Q: The target is the bacterial copper chaperone PCu(A)C, or possibly one domain of it: MKRLSFFLIFFSLIASGNANAHIEVSNSWARLIPNGMGALFLEIQNSHSEPDILIKASSPNAKSVMIHKTERKNNITSMQHLMKGINIPANGNISLKPGSYHIMLSGLDKSLELGDKIEVTLEFNKNKSITVQPVLKIKPPIYN

The starting nanobody is: EVQLVESGGGLVQAGGSLRLSCVASGILVESLFMAWYRQPPGNERDWVATIYQGRIDYADSVKGRFTVSRDNAKNTLYLQMNSLEPEDTATYYCWDLFIDIWGQGTLVTVSS

A model of the two together, with the target as the first chain:
């Protein structure tokens, strides 16, 4: 009984993002590669009845930040840099995860290590920007 | 379906050379963030090298001895390993960041 109540409280606290009533960002994490590159993954929930666009991302910790999409063409999968951003459906969500979308970070400070946090600001077309502080992981991930 | 298959591992004496291959299917190596990792016996996987677009980076422990190259016509990533040392003994994996897929690995054993 006590453990079950404690877990429920934890899940509520974690899920209570306070970024705009209509756009919420959760589960952010970044893969750090020791060459100063990284890939940011996260979840975007749009509870608004109108669509939005994630138009760009930026970070004071990186020299370049790019939005990428995995694209399948003639049964071949390749990567595309999204100049127009990511469409966020009305009453829907988008997962930035391996095999779909991710945010590529380049020129990260080489002093960054496993467990460090960086700051990334997500800029939307209709909603206010949302800043996340993903934790850096060095080891190859299993998606969580 | 995307698949990565490593080959070219084997037993070699210290000071020797090996060339590893990673053949990709269902994915184009030229458009991807590709890496070599290795897992020494009883240890975790360690980064060896990355290639992305025109940039190649190496771990300090292999710099000057290992060379990454790519043959886009064969959709294959290579790791040329020269001046091998016993501490290079590991299972070597190729990896793609964007799909987050690994090959099954190829064992390299460097004897003294």
């Amino acid at each position: 009984m006590k453990r079950l109540s404690f877990f429920l409280i934890f899940f509520s606290l974690i899920a209570s993002g306070n970024a705009n009533a209509h756009i919420e960002v959760s589960n952010s994490w970044a893969r750090l590669i020791p060459n100063g590159m990284g890939a940011l993954f996260l979840e975007i929930q749009n509870s608004h009845s109108e669509p939005d666009i994630l138009i760009k991302a930026s970070s004071p910790n990186a020299k370049s930040v790019m939005i990428h999409k995995t694209e399948r063409k003639n049964n071949i999968t390749s990567m595309q840099h999204l100049m127009k951003g990511i469409n966020i459906p009305a009453n829907g969500n988008i997962s930035l995860k391996p095999g779909s979308y991710h945010i590529m970070l380049s020129g990260l400070d080489k002093s960054l290590e496993l467990g460090d946090k960086i700051e990334v600001t997500l800029e939307f077309n209709k909603n206010k920007s949302i800043t996340v502080q993903p934790v850096l992981k060095i080891k190859p991930p299993i998606y969580n | 379906e995307v698949q990565l298959v490593e080959s070219g591992g084997g037993l070699v004496q210290a000071g020797g050379s090996l060339r590893l291959s990673c053949v990709a299917s269902g994915i184009l190596v030229e458009s991807l963030f590709m890496a070599w990792y290795r897992q020494p016996p009883g240890n975790e996987r360690d980064w060896v090298a990355t290639i992305y677009q025109g940039r190649i980076d190496y771990a300090d422990s292999v710099k000057g001895r290992f060379t990454v190259s790519r043959d886009n016509a064969k959709n294959t990533l290579y790791l040329q390993m020269n001046s091998l040392e016993p501490e290079d003994t590991a299972t070597y994996y190729c990896w793609d960041l964007f799909i987050d897929i690994w090959g099954q690995g190829t064992l390299v054993t460097v004897s003294s």

A: All effects on binding described here come from structure prediction, so neither structures nor outcomes are laboratory measurements.

Q: Does a round combining Asp57Glu and Asp100Ser in the binder improve binding?

A: No, predicted binding is far worse, so the starting sequence remains the working design. Asp57 hydrogen-bonds to target Asn35, and Asp100 rests against target Pro98. The variant cannot be placed reliably, leaving its contacts unknown.

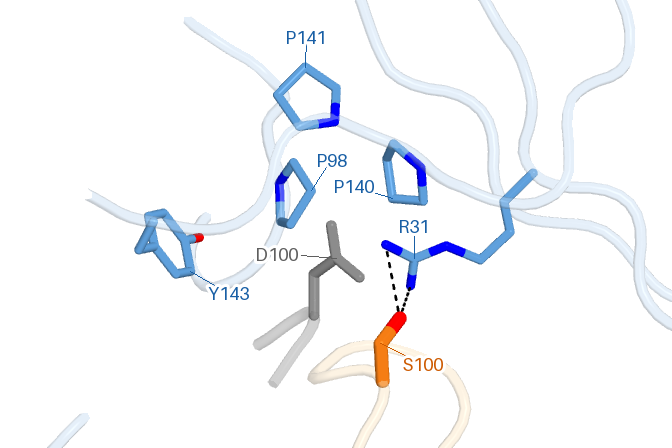
Asp100Ser near target Arg31, Pro98 and Pro141, with the old side chain gray, the new one orange and target residues blue. Each close-up shows one of several predicted models, with close polar atoms joined by dashes; the text counts only contacts that most of the models share.

Q: Does the Leu28Val and Thr50Asp variant lose affinity?

A: No, predicted affinity is roughly preserved. Val28 still touches target Ile76 but lacks leucine's backbone hydrogen bond with target Thr77. Aspartate, like threonine, hydrogen-bonds to target Asn35, although binder Arg55 loses its bond to that residue's backbone. Neither mutation is kept.

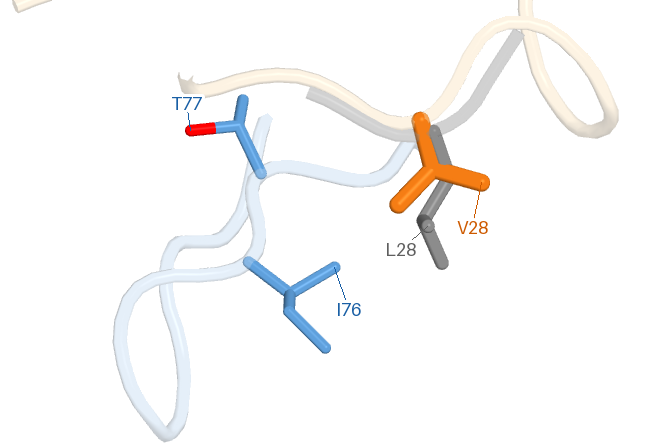
Leu28Val beside target Ile76 and Thr77.

Q: Do Gly26Val and Phe98Asp raise, lower or preserve binding?

A: They lower predicted binding and are dropped. Gly26 makes a backbone hydrogen bond with target Thr77, while Phe98, in CDR3, lies against target Met79, His102 and Met104. The new arrangement is uncertain, but a charge may suit that largely nonpolar patch poorly.

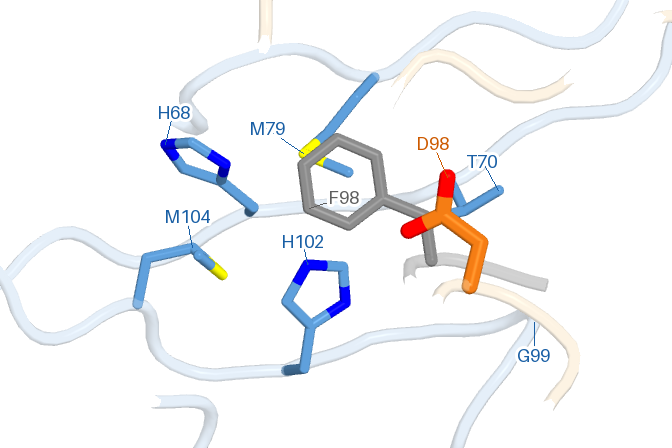
Phe98Asp with target Met79, Gly99, His102 and Met104.

Q: Is Phe33Tyr with Asp100Glu affinity-enhancing, affinity-reducing or neutral?

A: Affinity-reducing, by prediction, so the working design stands. Binder Phe33 meets the target's hydrophobic Ile33 and Met37, and binder Asp100 meets target Pro98. Both substitutions are conservative, and without a dependable structure the contacts cannot explain the loss.

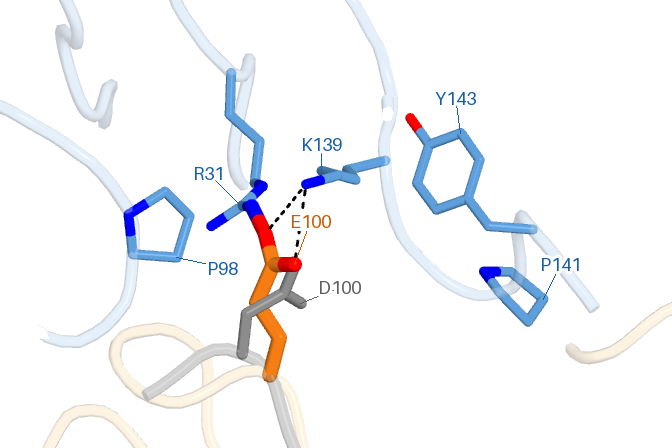
Asp100Glu near target Arg31, Pro98 and Lys139.

Q: Do Tyr52Gln and Ile99Val improve binding?

A: No, modelled binding worsens, and both are discarded. Tyr52, in CDR2, sits against target Met37, and Ile99 against target Thr77. Their smaller replacements only graze the surface, suggesting that bulk helps here. Binder Leu97 gains a backbone hydrogen bond to target Arg31, but binder Arg55 loses its bond to target Asn35.

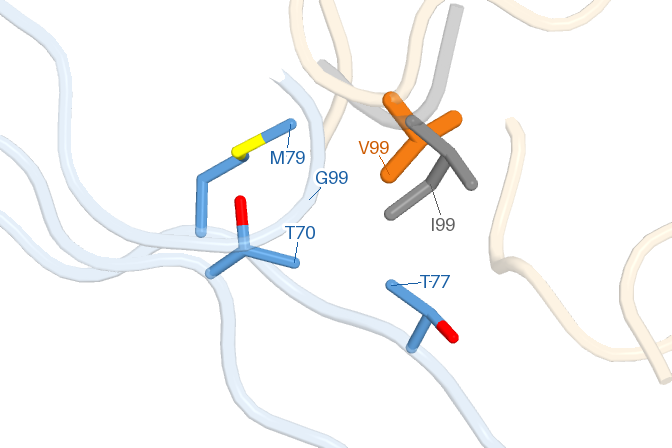
Ile99Val among target Thr70, Thr77, Met79 and Gly99.

Q: Does the variant with Leu28Arg and Leu32Phe lose affinity?

A: No, it gains predicted affinity and becomes the working design. Within CDR1, Arg28 gives up leucine's contacts with target Ile76 and Thr77, while position 32 goes from no consistent contact to lying along target Thr77, Ser78 and Met79. Binder Tyr52 also reaches target Met104. The broad ring plausibly covers surface that leucine misses, though neither mutation is tested alone.

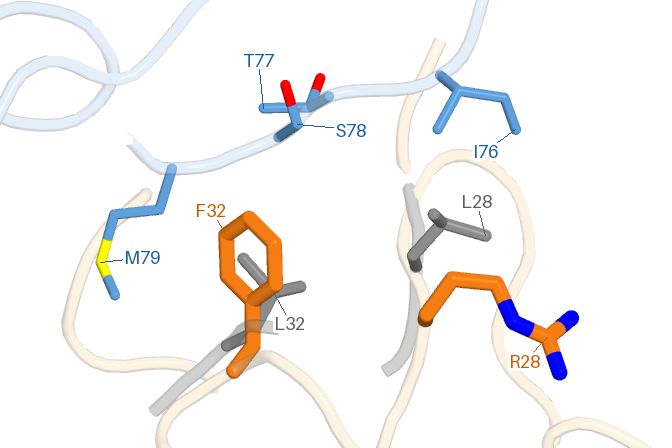
Leu32Phe and Leu28Arg with target Ile76, Thr77, Ser78 and Met79.

Q: Is binding raised, lowered or preserved by Tyr52Phe and Ile99Glu?

A: Lowered, in the prediction, so neither carries forward. Glu99 retains the contact with target Thr77 and adds a salt bridge to target Arg72. However, Phe52 merely brushes target Met37, where tyrosine engages both it and Met104, and binder Leu97 leaves target Arg31. The lost packing may outweigh the new charge pair.

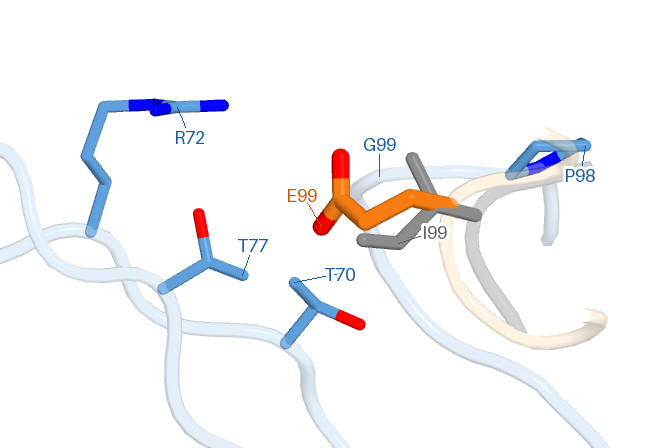
Ile99Glu near target Thr70, Arg72 and Thr77.

Q: How would you categorise Gly26Asp with Phe98Arg?

A: As strongly affinity-reducing in the model, and the pair is dropped. No trustworthy complex shows what becomes of Gly26's bond with target Thr77 or Phe98's contacts around target Met79. Either charge at 98 now accompanies a loss, but always alongside a replacement of Gly26, so the cause stays open.

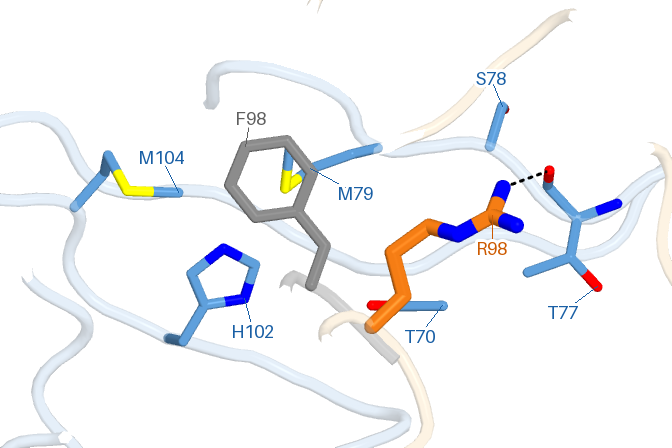
Phe98Arg with target Met79, His102 and Met104.

Q: Does Tyr52Thr with Asp100Asn improve binding?

A: No, binding is expected to be much weaker. The working design, which stays, has Tyr52 on target Met37 and Met104, and Asp100 touching target Pro98 and salt-bridged to target Arg31. Removing the ring and the charge could weaken both sites, although the variant's placement is unresolved.

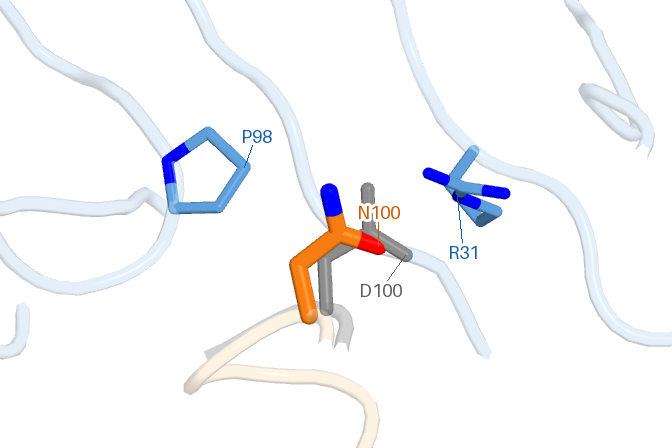
Asp100Asn near target Arg31 and Pro98, with the variant laid onto the earlier design's pose.

Q: Do Ile27Ser and Thr50Arg cost affinity?

A: Yes, the predicted loss is large, and neither is retained. Ile27 leans on target Thr77, and Thr50 hydrogen-bonds to target Asn35. Serine offers less nonpolar surface and arginine may crowd the site, but no reliable structure is available to confirm either idea.

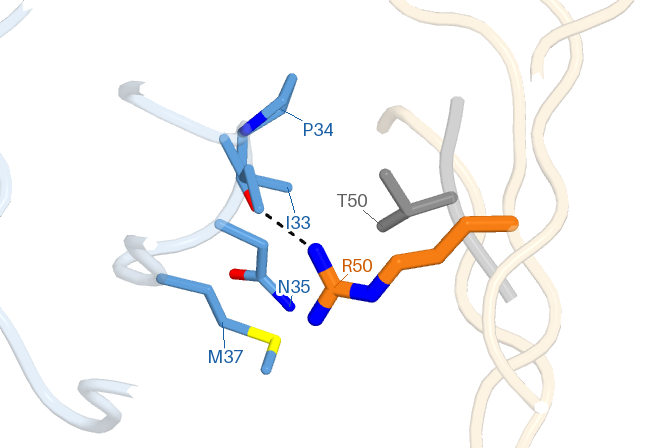
Thr50Arg beside target Ile33, Pro34, Asn35 and Met37.

Q: Do Ser31Glu and Phe33Ile raise, lower or preserve binding?

A: They raise predicted binding, and both join the working design. Ser31 only skims target Met79, and glutamate likewise skims target Ser78 and Met79. The binder's new Ile33 keeps the contact with target Met37 but not with target Ile33. Binder Thr50 now rests against target Asn35 without its hydrogen bond. These shifts do not clearly explain the gain.

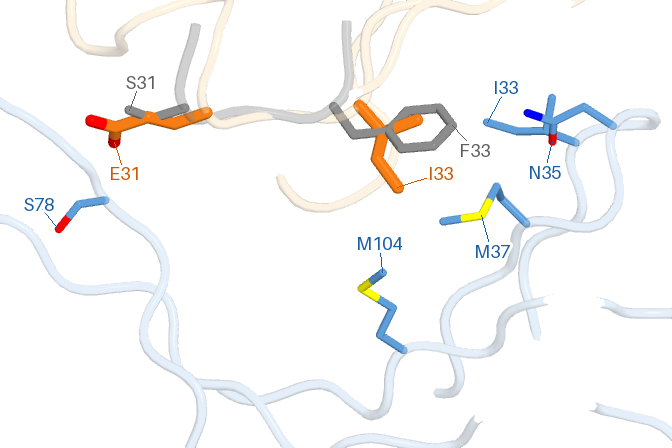
Phe33Ile and Ser31Glu with target Ile33, Asn35, Met37 and Ser78.

Q: Is Phe98Val with Asp100Gln affinity-enhancing, affinity-reducing or neutral?

A: Strongly affinity-enhancing, as computed, and both are kept. Val98 still meets target Met79 and His102, giving up phenylalanine's contacts with target Ala39 and Met104 and the backbone bond with target Gly99. Gln100 swaps the salt bridge to target Arg31 for a hydrogen bond, stays against it and target Pro98, and reaches target Trp29.

Elsewhere, binder Ile33 gains target Met104. In the framework, Tyr37 meets target Pro140 and Glu44 forms a salt bridge with target Lys139. A smaller residue at 98 may let the nanobody settle across a wider surface, but the credit belongs to the pair.

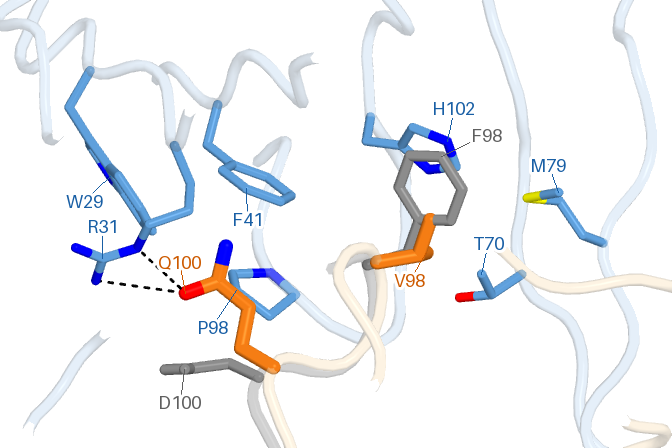
Phe98Val and Asp100Gln with target Trp29, Arg31, Met79, Pro98 and His102.

Q: Do Phe32Tyr and Ile33Val improve binding?

A: No, they weaken predicted binding and are set aside. Tyr32 hydrogen-bonds to the backbone of target Thr77 and stays on Met79, but loses phenylalanine's packing against target Thr77 and Ser78. The shorter Val33 keeps target Met104 and loses Met37. Binder Trp95 also leaves target Pro141, and binder Trp102 loses its hydrogen bonds to target Pro141 and Asn144. The added bond apparently cannot compensate.

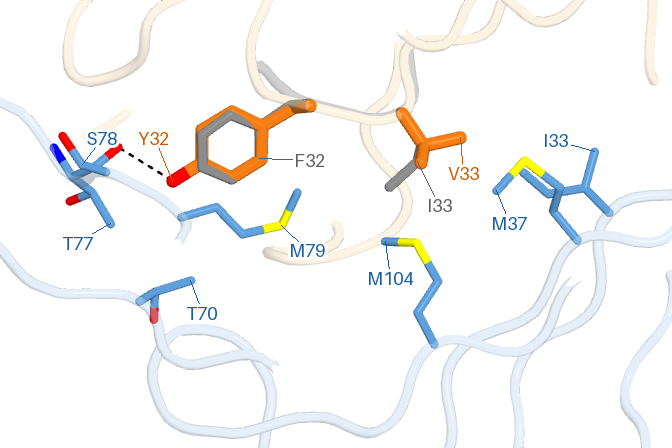
Phe32Tyr and Ile33Val among target Met37, Thr77, Ser78, Met79 and Met104.

Q: Does the Ile27Lys and Arg28Asp variant lose affinity?

A: Yes, predicted affinity falls sharply, so the working design is unchanged. Ile27 and Arg28 have only glancing contact with target Thr77, and their replacements make no lasting contact. The nanobody also sits differently, so these residues might influence CDR1's shape, though the local contacts say little.

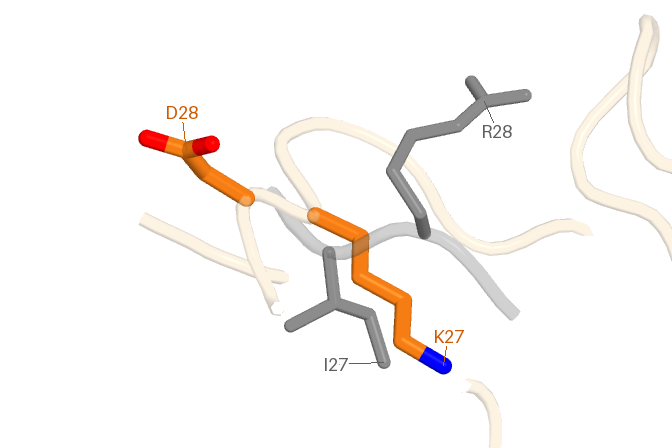
Ile27Lys and Arg28Asp, with the old binder laid onto the new pose and no target residue close enough to draw.

Q: Is binding raised, lowered or preserved by Ile27Val and Val98Tyr?

A: Greatly lowered, according to the model, and both are dropped. Ile27 lightly touches target Thr77, while Val98 fits against target Met79 and His102. The variant's position is uncertain. Tyrosine could be too bulky for this arrangement, although earlier designs accommodate phenylalanine and Ile27Val may contribute.

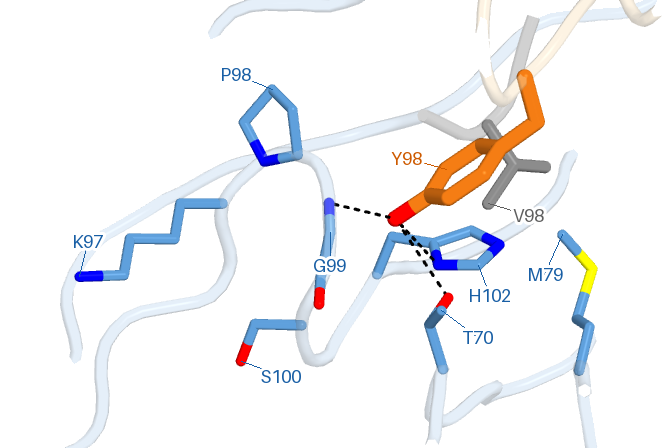
Val98Tyr near target Thr70, Met79, Gly99 and His102.

Q: Which category fits Ile27Thr with Phe32Ile?

A: Strongly affinity-reducing, by prediction, so neither is adopted. Ile27 grazes target Thr77, and Phe32 spans target Thr77 to Met79. Branched isoleucine may not cover that strand as a flat ring does, but the new contacts are unknown and the mutations cannot be separated.

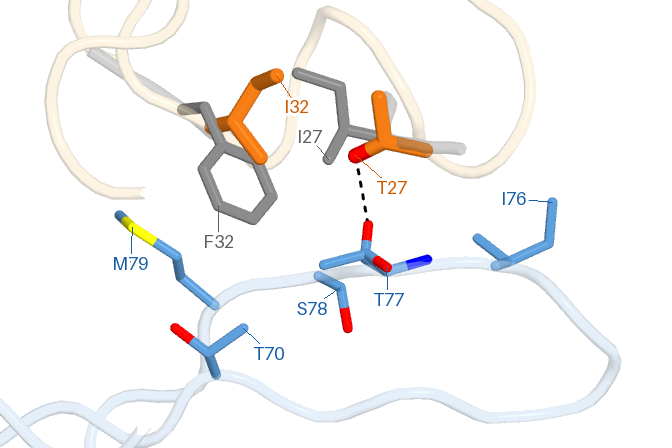
Phe32Ile and Ile27Thr beside target Ile76, Thr77, Ser78 and Met79.

Q: Which design is best overall?

A: The one carrying Leu28Arg, Ser31Glu, Leu32Phe, Phe33Ile, Phe98Val and Asp100Gln. Its interface is confidently modelled, and its predicted binding is far better than the starting design's: EVQLVESGGGLVQAGGSLRLSCVASGIRVEEFIMAWYRQPPGNERDWVATIYQGRIDYADSVKGRFTVSRDNAKNTLYLQMNSLEPEDTATYYCWDLVIQIWGQGTLVTVSS

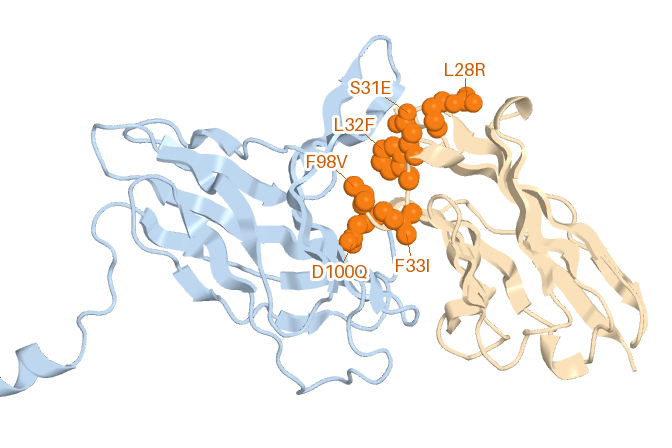
The whole final complex, with the target pale blue, the binder pale orange and side chains that differ from the start as orange spheres.

Q: What does this target want from a binder?

A: The predictions favor well-fitted, largely nonpolar cover for target Met37, Met79 and Met104. On the binder, that means phenylalanine at 32, isoleucine at 33, tyrosine at 52 and compact valine at 98. Around target Arg31, they favor hydrophobic Trp95 and Leu97 with neutral, hydrogen-bonding Gln100. Binder Gly26 and Ile99 hold target Thr77, while binder Trp47, Thr50, Arg55 and Asp57 surround target Asn35 with packing and hydrogen bonds. Framework Tyr37, Glu44 and Trp102 extend the interface to the target loop from Lys139 to Asn144.

The predictions disfavor variants that put a charge or tyrosine at 98, shrink Tyr52, put arginine at 50, replace Gly26 or Ile27, or gain a polar bond at the expense of packing. Because every round changes a pair of residues, each preference at a single position remains an inference.